Target, a phosphate ABC transporter substrate-binding protein from Pseudoalteromonas xiamenensis: MLLSMSPAVSAEVAVIVHPSNNVALDKAEIERIFLGKSKAFSSGETAIPTNLAAGAATRSEFEDKVLGRTSAQVNAYWAKLVFTGKGTKPKELDSDGQVTEFVAGNVGAIAYVAASSVTGNVKVVATF

Starting binder, a nanobody numbered sequentially along its chain: EVQLVESGGGLVQAGGSLRLSCVASGINISGHLLAWYRQPPGNERDWVATISRRHTFYADSVKGRFTVSRDNAKNTLYLQMNSLEPEDTATYYCWDQKARIWGQGTLVTVSS

The predicted pose of the binder on its target:
């Protein structure tokens, strides 16, 4: 039996890409990119998924809302892929500011930040 | 049948204002991520603005001049465009992320 949980007000998570990237993405495509199951956007451009560092609250929100996984499950998923040589973990950055700066400078980048941290030099393709 | 229909485009002098509408039918847009894009003549489609359930986001080129909003009761997305510049000349499209559909576009021409 699931326990009744109080609604938590959490910051909306924004998925961002380079402003020249004209892709329109849904949740399933974003999930495939961040789990290494898709390596390119529908345009053919190579996708470069970027994470916040482990322990960031926004990273945990993204993992839950978009990937449908706990941080432990995501860690286990990647540990298996890396151990078997079937994937490489996404790049990690230490702050929303570093993420927006990286995305603004890299055409194939896809990342996430708190919605309040979005800057006008990146394009928001989804929120969660 | 699900569709988005833009309207409100036209010819306007630089410095003027226009309000674009995007009316949805066959789908309820409440809570959806919606966006405006524009395609300047001879160029690729560029992102303009996004509205989520709780936030709005703008490209740097339009921030402070354009305002995106929605009226869920009218099933309509809006783009208020102020201080228009010739560079804003484009066909404007709305996009519904959840439904994965585009509108047909409305042409905005800004004369100098």
């Amino acid at each position: 039996m699931l326990l009744s949980m109080s609604p938590a007000v959490s910051a909306e998570v924004a998925v961002i890409v380079h402003p020249s990237n004209n892709v329109a993405l849904d949740k399933a495509e974003i999930e495939r990119i961040f789990l290494g199951k898709s390596k390119a956007f529908s345009s053919g451009e190579t996708a470069i998924p970027t994470n916040l560092a482990a322990g960031a609250a926004t990273r945990s929100e993204f993992e839950d809302k978009v990937l449908g996984r706990t941080s432990a499950q995501v860690n286990a998923y990647w540990a298996k892929l890396v151990f078997t040589g079937k994937g490489t973990k996404p790049k990690e950055l230490d702050s929303d500011g570093q993420v927006t700066e990286f995305v603004a400078g890299n055409v194939g980048a896809i990342a996430y930040v708190a919605a309040s941290s979005v800057t006008g030099n990146v394009k928001v393709v989804a929120t969660f | 049948e699900v569709q988005l229909v833009e309207s409100g485009g036209g010819l306007v002098q630089a410095g003027g204002s226009l309000r674009l509408s995007c009316v949805a039918s066959g789908i309820n847009i409440s809570g959806h991520l919606l966006a405006w894009y524009r395609q300047p003549p001879g160029n690729e489609r560029d992102w303009v603005a996004t509205i989520s359930r709780r936030h709005t986001f703008y490209a740097d080129s339009v921030k402070g001049r354009f305002t995106v909003s929605r009226d869920n009761a009218k099933n309509t997305l809006y783009l208020q465009m102020n201080s228009l510049e010739p560079e804003d000349t484009a066909t404007y499209y709305c996009w519904d992320q959840k439904a994965r559909i585009w509108g047909q576009g409305t042409l905005v021409t800004v004369s100098s």

The target site includes strand residues A14 and K123 to T127, helical E29, A115 and S116, and loop residues such as E12, N22 to D26 and V118. All structures and binding changes here are computed, not measured. The baseline is the best design so far, initially the starting nanobody, which has no reliable pose.

Problem 1. What do the binder mutations S52L in CDR2 and R100K in CDR3 do together?

Solution. They give a predicted loss. One adds hydrophobic bulk and the other keeps a positive charge, but neither design docks convincingly, so contacts cannot explain it.

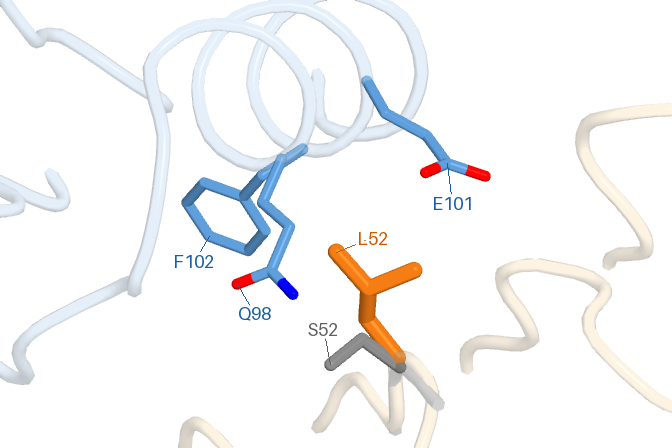
S52L near target Q98, E101 and F102, with the old binder overlaid on the new pose (old side chain gray, new orange, target blue). Each close-up shows one of several predicted models, with close polar atoms joined by dashes; the text goes by what most predictions agree on, which may be fewer bonds.

Problem 2. How does F57L in CDR2 fare?

Solution. It is predicted to be deleterious. The pose stays uncertain, though the aromatic ring may offer something leucine lacks.

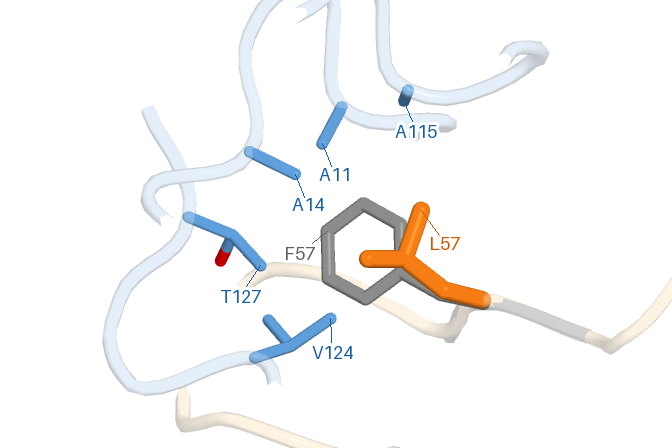
F57L overlaid near target A14, A115 and V124.

Problem 3. What about H55R with F57I, both in CDR2?

Solution. A loss is predicted. Two rings give way to a cation and a branched aliphatic group, with no dependable pose to show which matters.

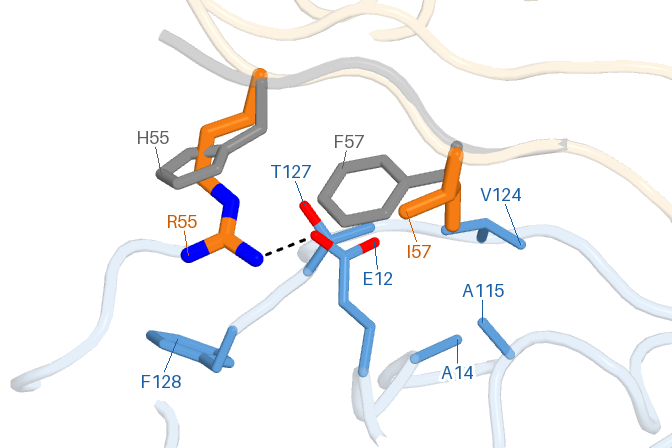
F57I and H55R overlaid near target E12, A115 and V124.

Problem 4. What happens when S52L accompanies Q97L in CDR3?

Solution. The pair is predicted to be deleterious. Replacing two polar side chains with leucine leaves the binder's placement unresolved.

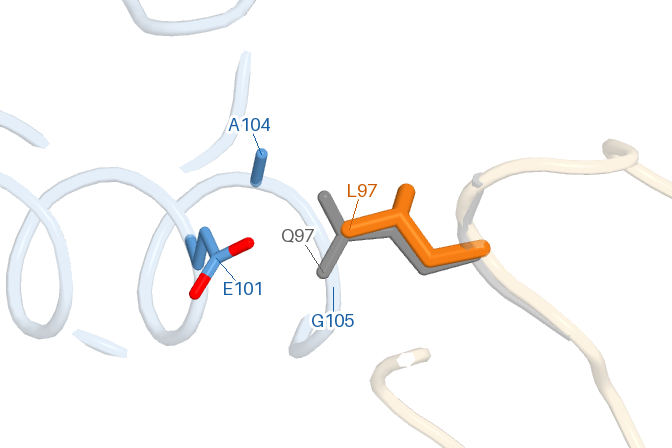
Q97L overlaid near target E101, A104 and G105.

Problem 5. What is the effect of R53A in CDR2?

Solution. Removing this long, charged side chain brings a predicted loss, with no trustworthy contacts to account for it.

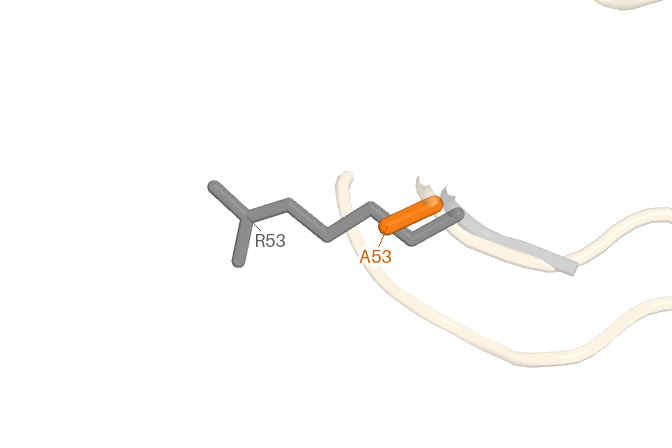
R53A, with no target residue close enough to draw.

Problem 6. How do L33F in CDR1 and W95V in CDR3 perform?

Solution. The prediction is a loss. One hydrophobic side chain grows and another shrinks, and docking remains uncertain.

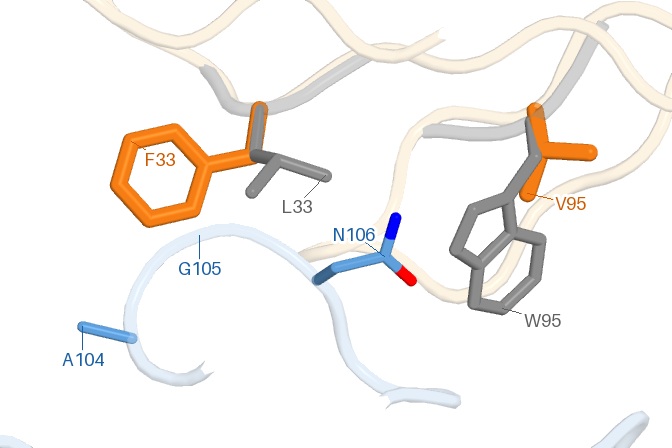
L33F and W95V overlaid near target A104, G105 and N106.

Problem 7. What follows from S52V and R54I in CDR2?

Solution. They are predicted to be roughly neutral. The more hydrophobic loop still finds no settled pose, and the starting design remains the baseline.

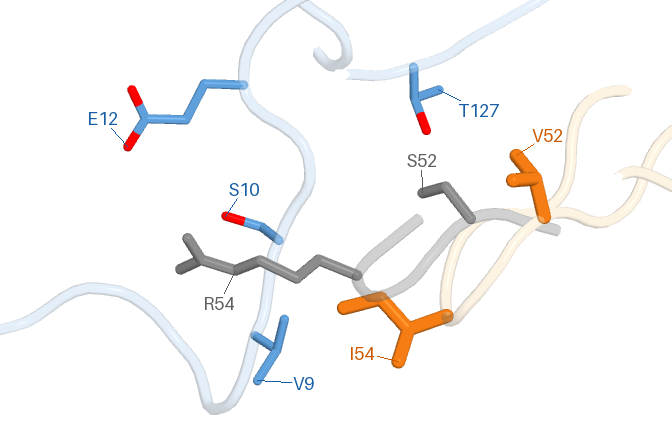
S52V and R54I near target V9, E12 and T127.

Problem 8. What do S52T and F57Y do in CDR2?

Solution. They yield a predicted gain and become the baseline. A credible pose appears, with binder T52 against target T127 and binder Y57 against target V118 and V124. Threonine adds a methyl group for packing, while tyrosine adds a hydroxyl to a ring suited to those valines. Their contributions cannot be separated.

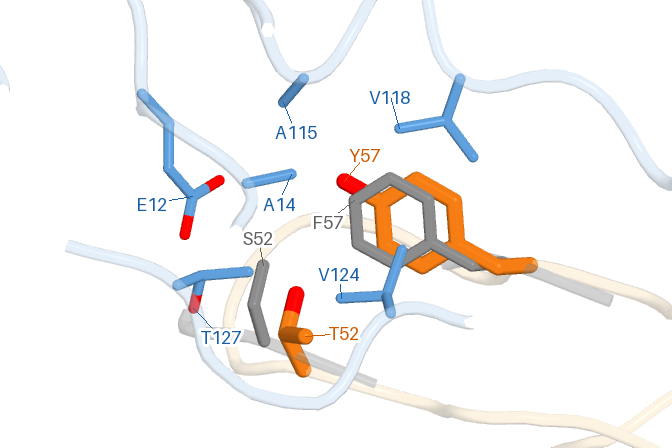
F57Y and S52T near target V118, V124 and T127.

Problem 9. How does the baseline respond to L33D in CDR1 with Y57T in CDR2?

Solution. A large loss is predicted, and the pose becomes unreliable. Binder L33 rests on target A126, where a charge is probably unwelcome, and threonine offers the target valines much less surface than tyrosine. Either could be responsible.

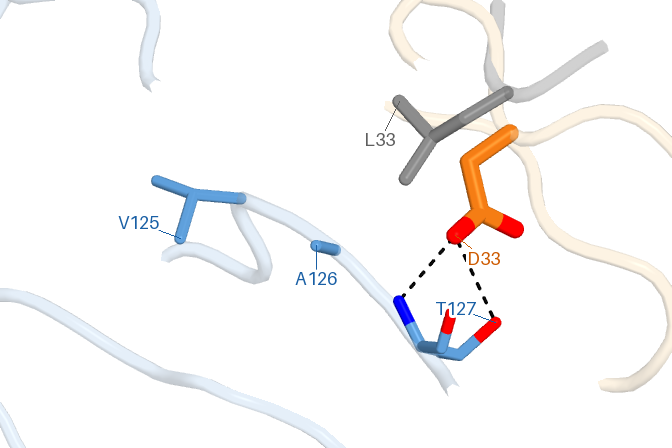
L33D near target V125, A126 and T127.

Problem 10. What about T52I and Y57R in CDR2?

Solution. They are predicted to be strongly deleterious, leaving no convincing pose. Isoleucine may crowd target T127, where threonine fits, and arginine puts a charge where the ring meets target V118 and V124.

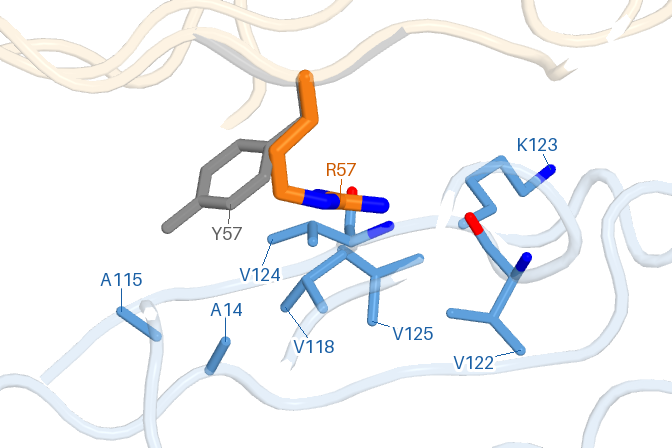
Y57R laid onto the earlier pose near target A115, V118 and V124.

Problem 11. What do L33I in CDR1 and R100P in CDR3 do?

Solution. The result is a large predicted loss, with docking again uncertain. Binder R100 forms salt bridges with target D26 and E29, which proline cannot make. Isoleucine branches nearer the backbone than leucine and may sit less well on target A126.

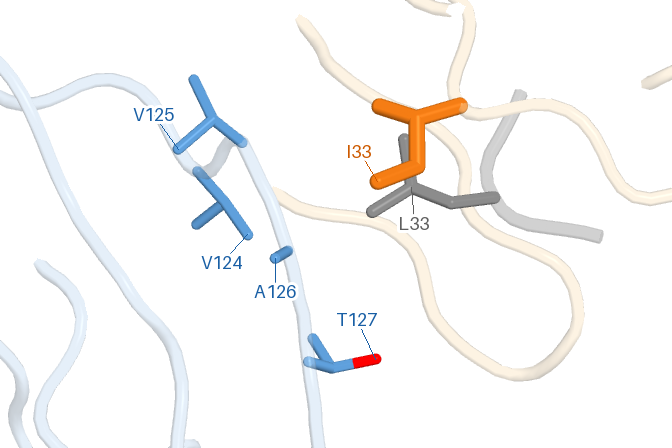
L33I near target V124, V125, A126 and T127.

Problem 12. How do H55K and A59T in CDR2 fare?

Solution. They bring a predicted loss. In the baseline, binder H55 hydrogen-bonds to target E12, and binder A59 grazes target G120. Lysine might seem a good partner for glutamate, yet the variant has no dependable pose, and the cause is unclear.

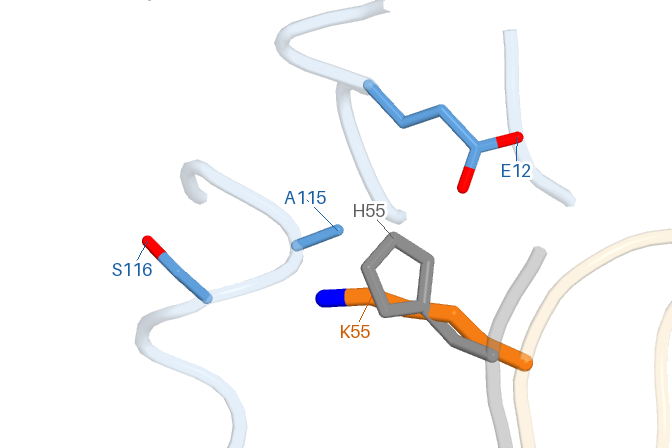
H55K near target E12, A115 and S116.

Problem 13. What happens when L33I is paired with R54K in CDR2?

Solution. The pair is predicted to be strongly deleterious, and the pose is no longer secure. Binder R54 only brushes target V9 and E12, and lysine keeps its charge. Suspicion therefore falls on the altered packing against target A126.

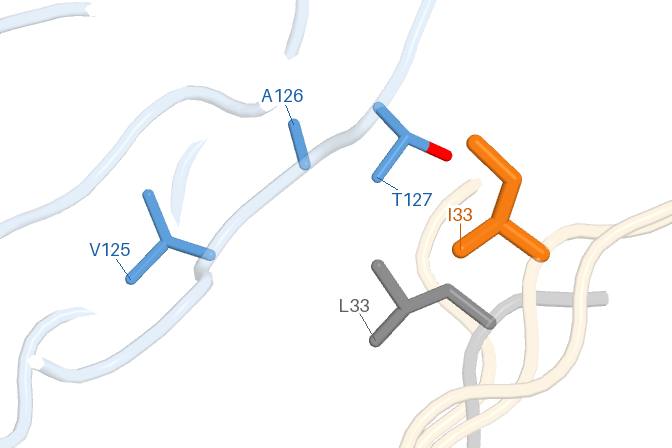
L33I near target V125, A126 and T127.

Problem 14. And L33I with R100K in CDR3?

Solution. This round also gives a large predicted loss and no reliable pose. Lysine is shorter than arginine and may not bridge both target D26 and E29. However, L33I accompanies large losses with three different partners, which implicates it without isolating it.

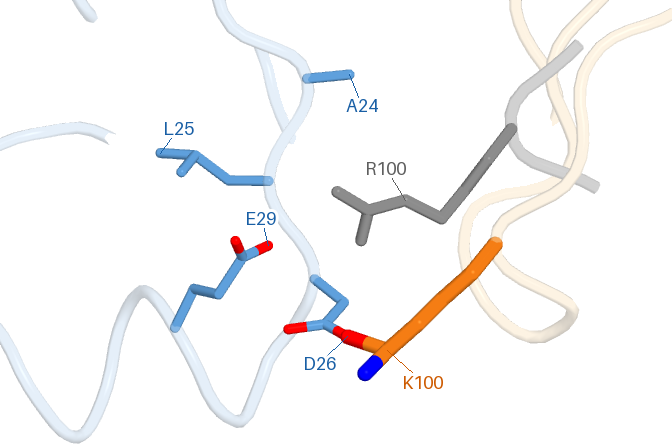
R100K near target A24, D26 and E29.

Problem 15. What do H55Y in CDR2 and W95M in CDR3 do?

Solution. They give a large predicted gain and join the baseline. Binder position 55 trades its hydrogen bond to target E12 for packing on target A115 and S116. Binder W95 packs against target A24, whereas M95 hardly reaches it.

Elsewhere, binder L33 gains contact with target V124, binder Q97 settles on target A24, and binder Y57 hydrogen-bonds to the backbone of target A115. A backbone hydrogen bond between binder R45 and target N22 disappears. The larger ring at 55 and the slimmer side chain at 95 may let the binder seat more closely, but neither earns the credit alone.

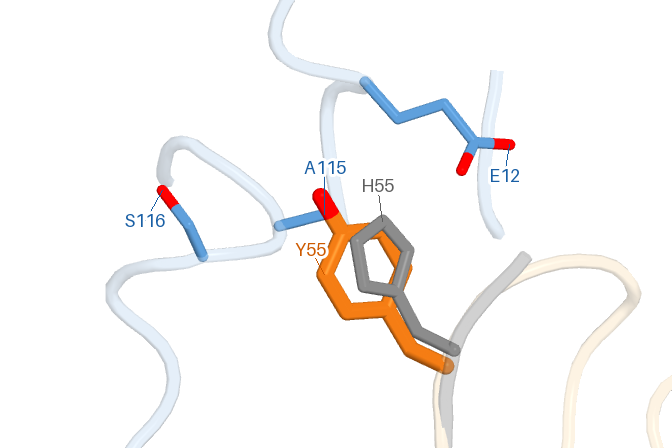
H55Y near target E12, A115 and S116.

Problem 16. What is the effect of Y58L in CDR2?

Solution. It is predicted to be beneficial and is carried forward. Tyrosine and leucine both make only glancing contact with target G120, so the contacts do not explain the gain.

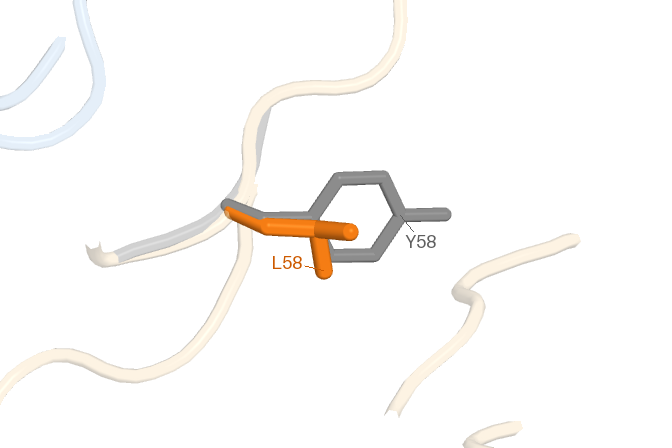
Y58L, with no target residue close enough to draw.

Problem 17. How does Y57Q in CDR2 fare?

Solution. A large loss is predicted, so the baseline stands. Glutamine still touches target V124 and hydrogen-bonds to the backbone of target V122 and V124, but gives up tyrosine's packing on target V118 and its bond to target A115.

The pose shifts. Binder Y37 switches its hydrogen bond from target K123 to the V23 backbone, binder W47 gains a backbone bond to target N22, and binder R53 forms a salt bridge with target E12. Meanwhile, binder T52 leaves target T127 and binder Y55 leaves target A115. The new polar contacts apparently cannot replace a ring that helps position CDR2.

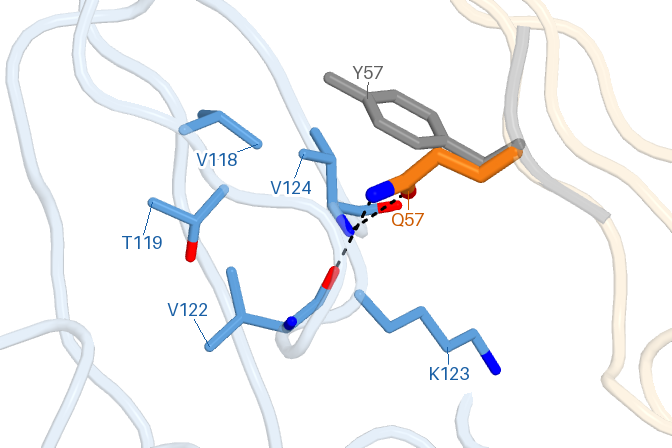
Y57Q overlaid near target V118, V122 and V124.

The best design comes from round 16 and carries S52T, H55Y, F57Y, Y58L and W95M. It has a confidently modelled interface and a large predicted gain over the start.

Final sequence: EVQLVESGGGLVQAGGSLRLSCVASGINISGHLLAWYRQPPGNERDWVATITRRYTYLADSVKGRFTVSRDNAKNTLYLQMNSLEPEDTATYYCMDQKARIWGQGTLVTVSS

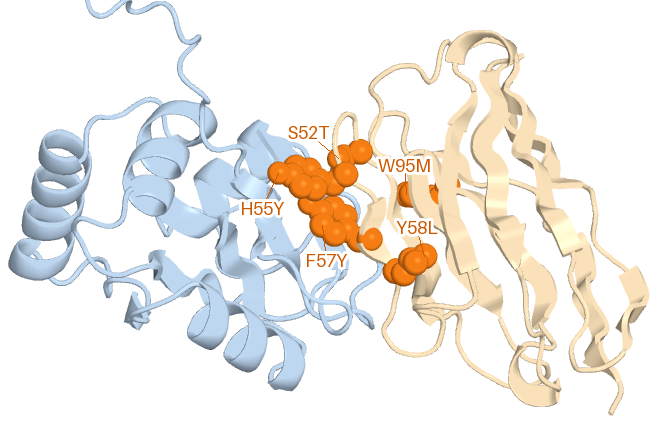
The final complex, target pale blue and binder pale orange, with side chains that differ from the start as orange spheres.

The predictions favor a binder that covers the target's strand and the neighboring helix with well-fitted side chains. The clearest preference is tyrosine at binder 57, packing on target V118 and V124 while hydrogen-bonding to the A115 backbone. Around it, they favor tyrosine at 55 against target E12, A115 and S116, a small threonine at 52 against T127, and leucine at 33 across V124 to A126. Methionine at 95 and leucine at 58 belong to the favored design, though neither makes much contact.

Polar groups complete the modelled interface. Binder R100 pairs with target D26 and E29 and bonds to the A24 backbone, while binder Q97 bonds to the backbone of target V23 and V125. In the framework, Y37 and W47 pack on target K123, Y37 also hydrogen-bonds to it, and D60 makes a backbone bond with target G120.

The predictions disfavor replacing the ring at 57. From paired mutations, they also caution against isoleucine or aspartate at 33, a positive charge at 55, leucine or isoleucine at 52, and giving up arginine at 100.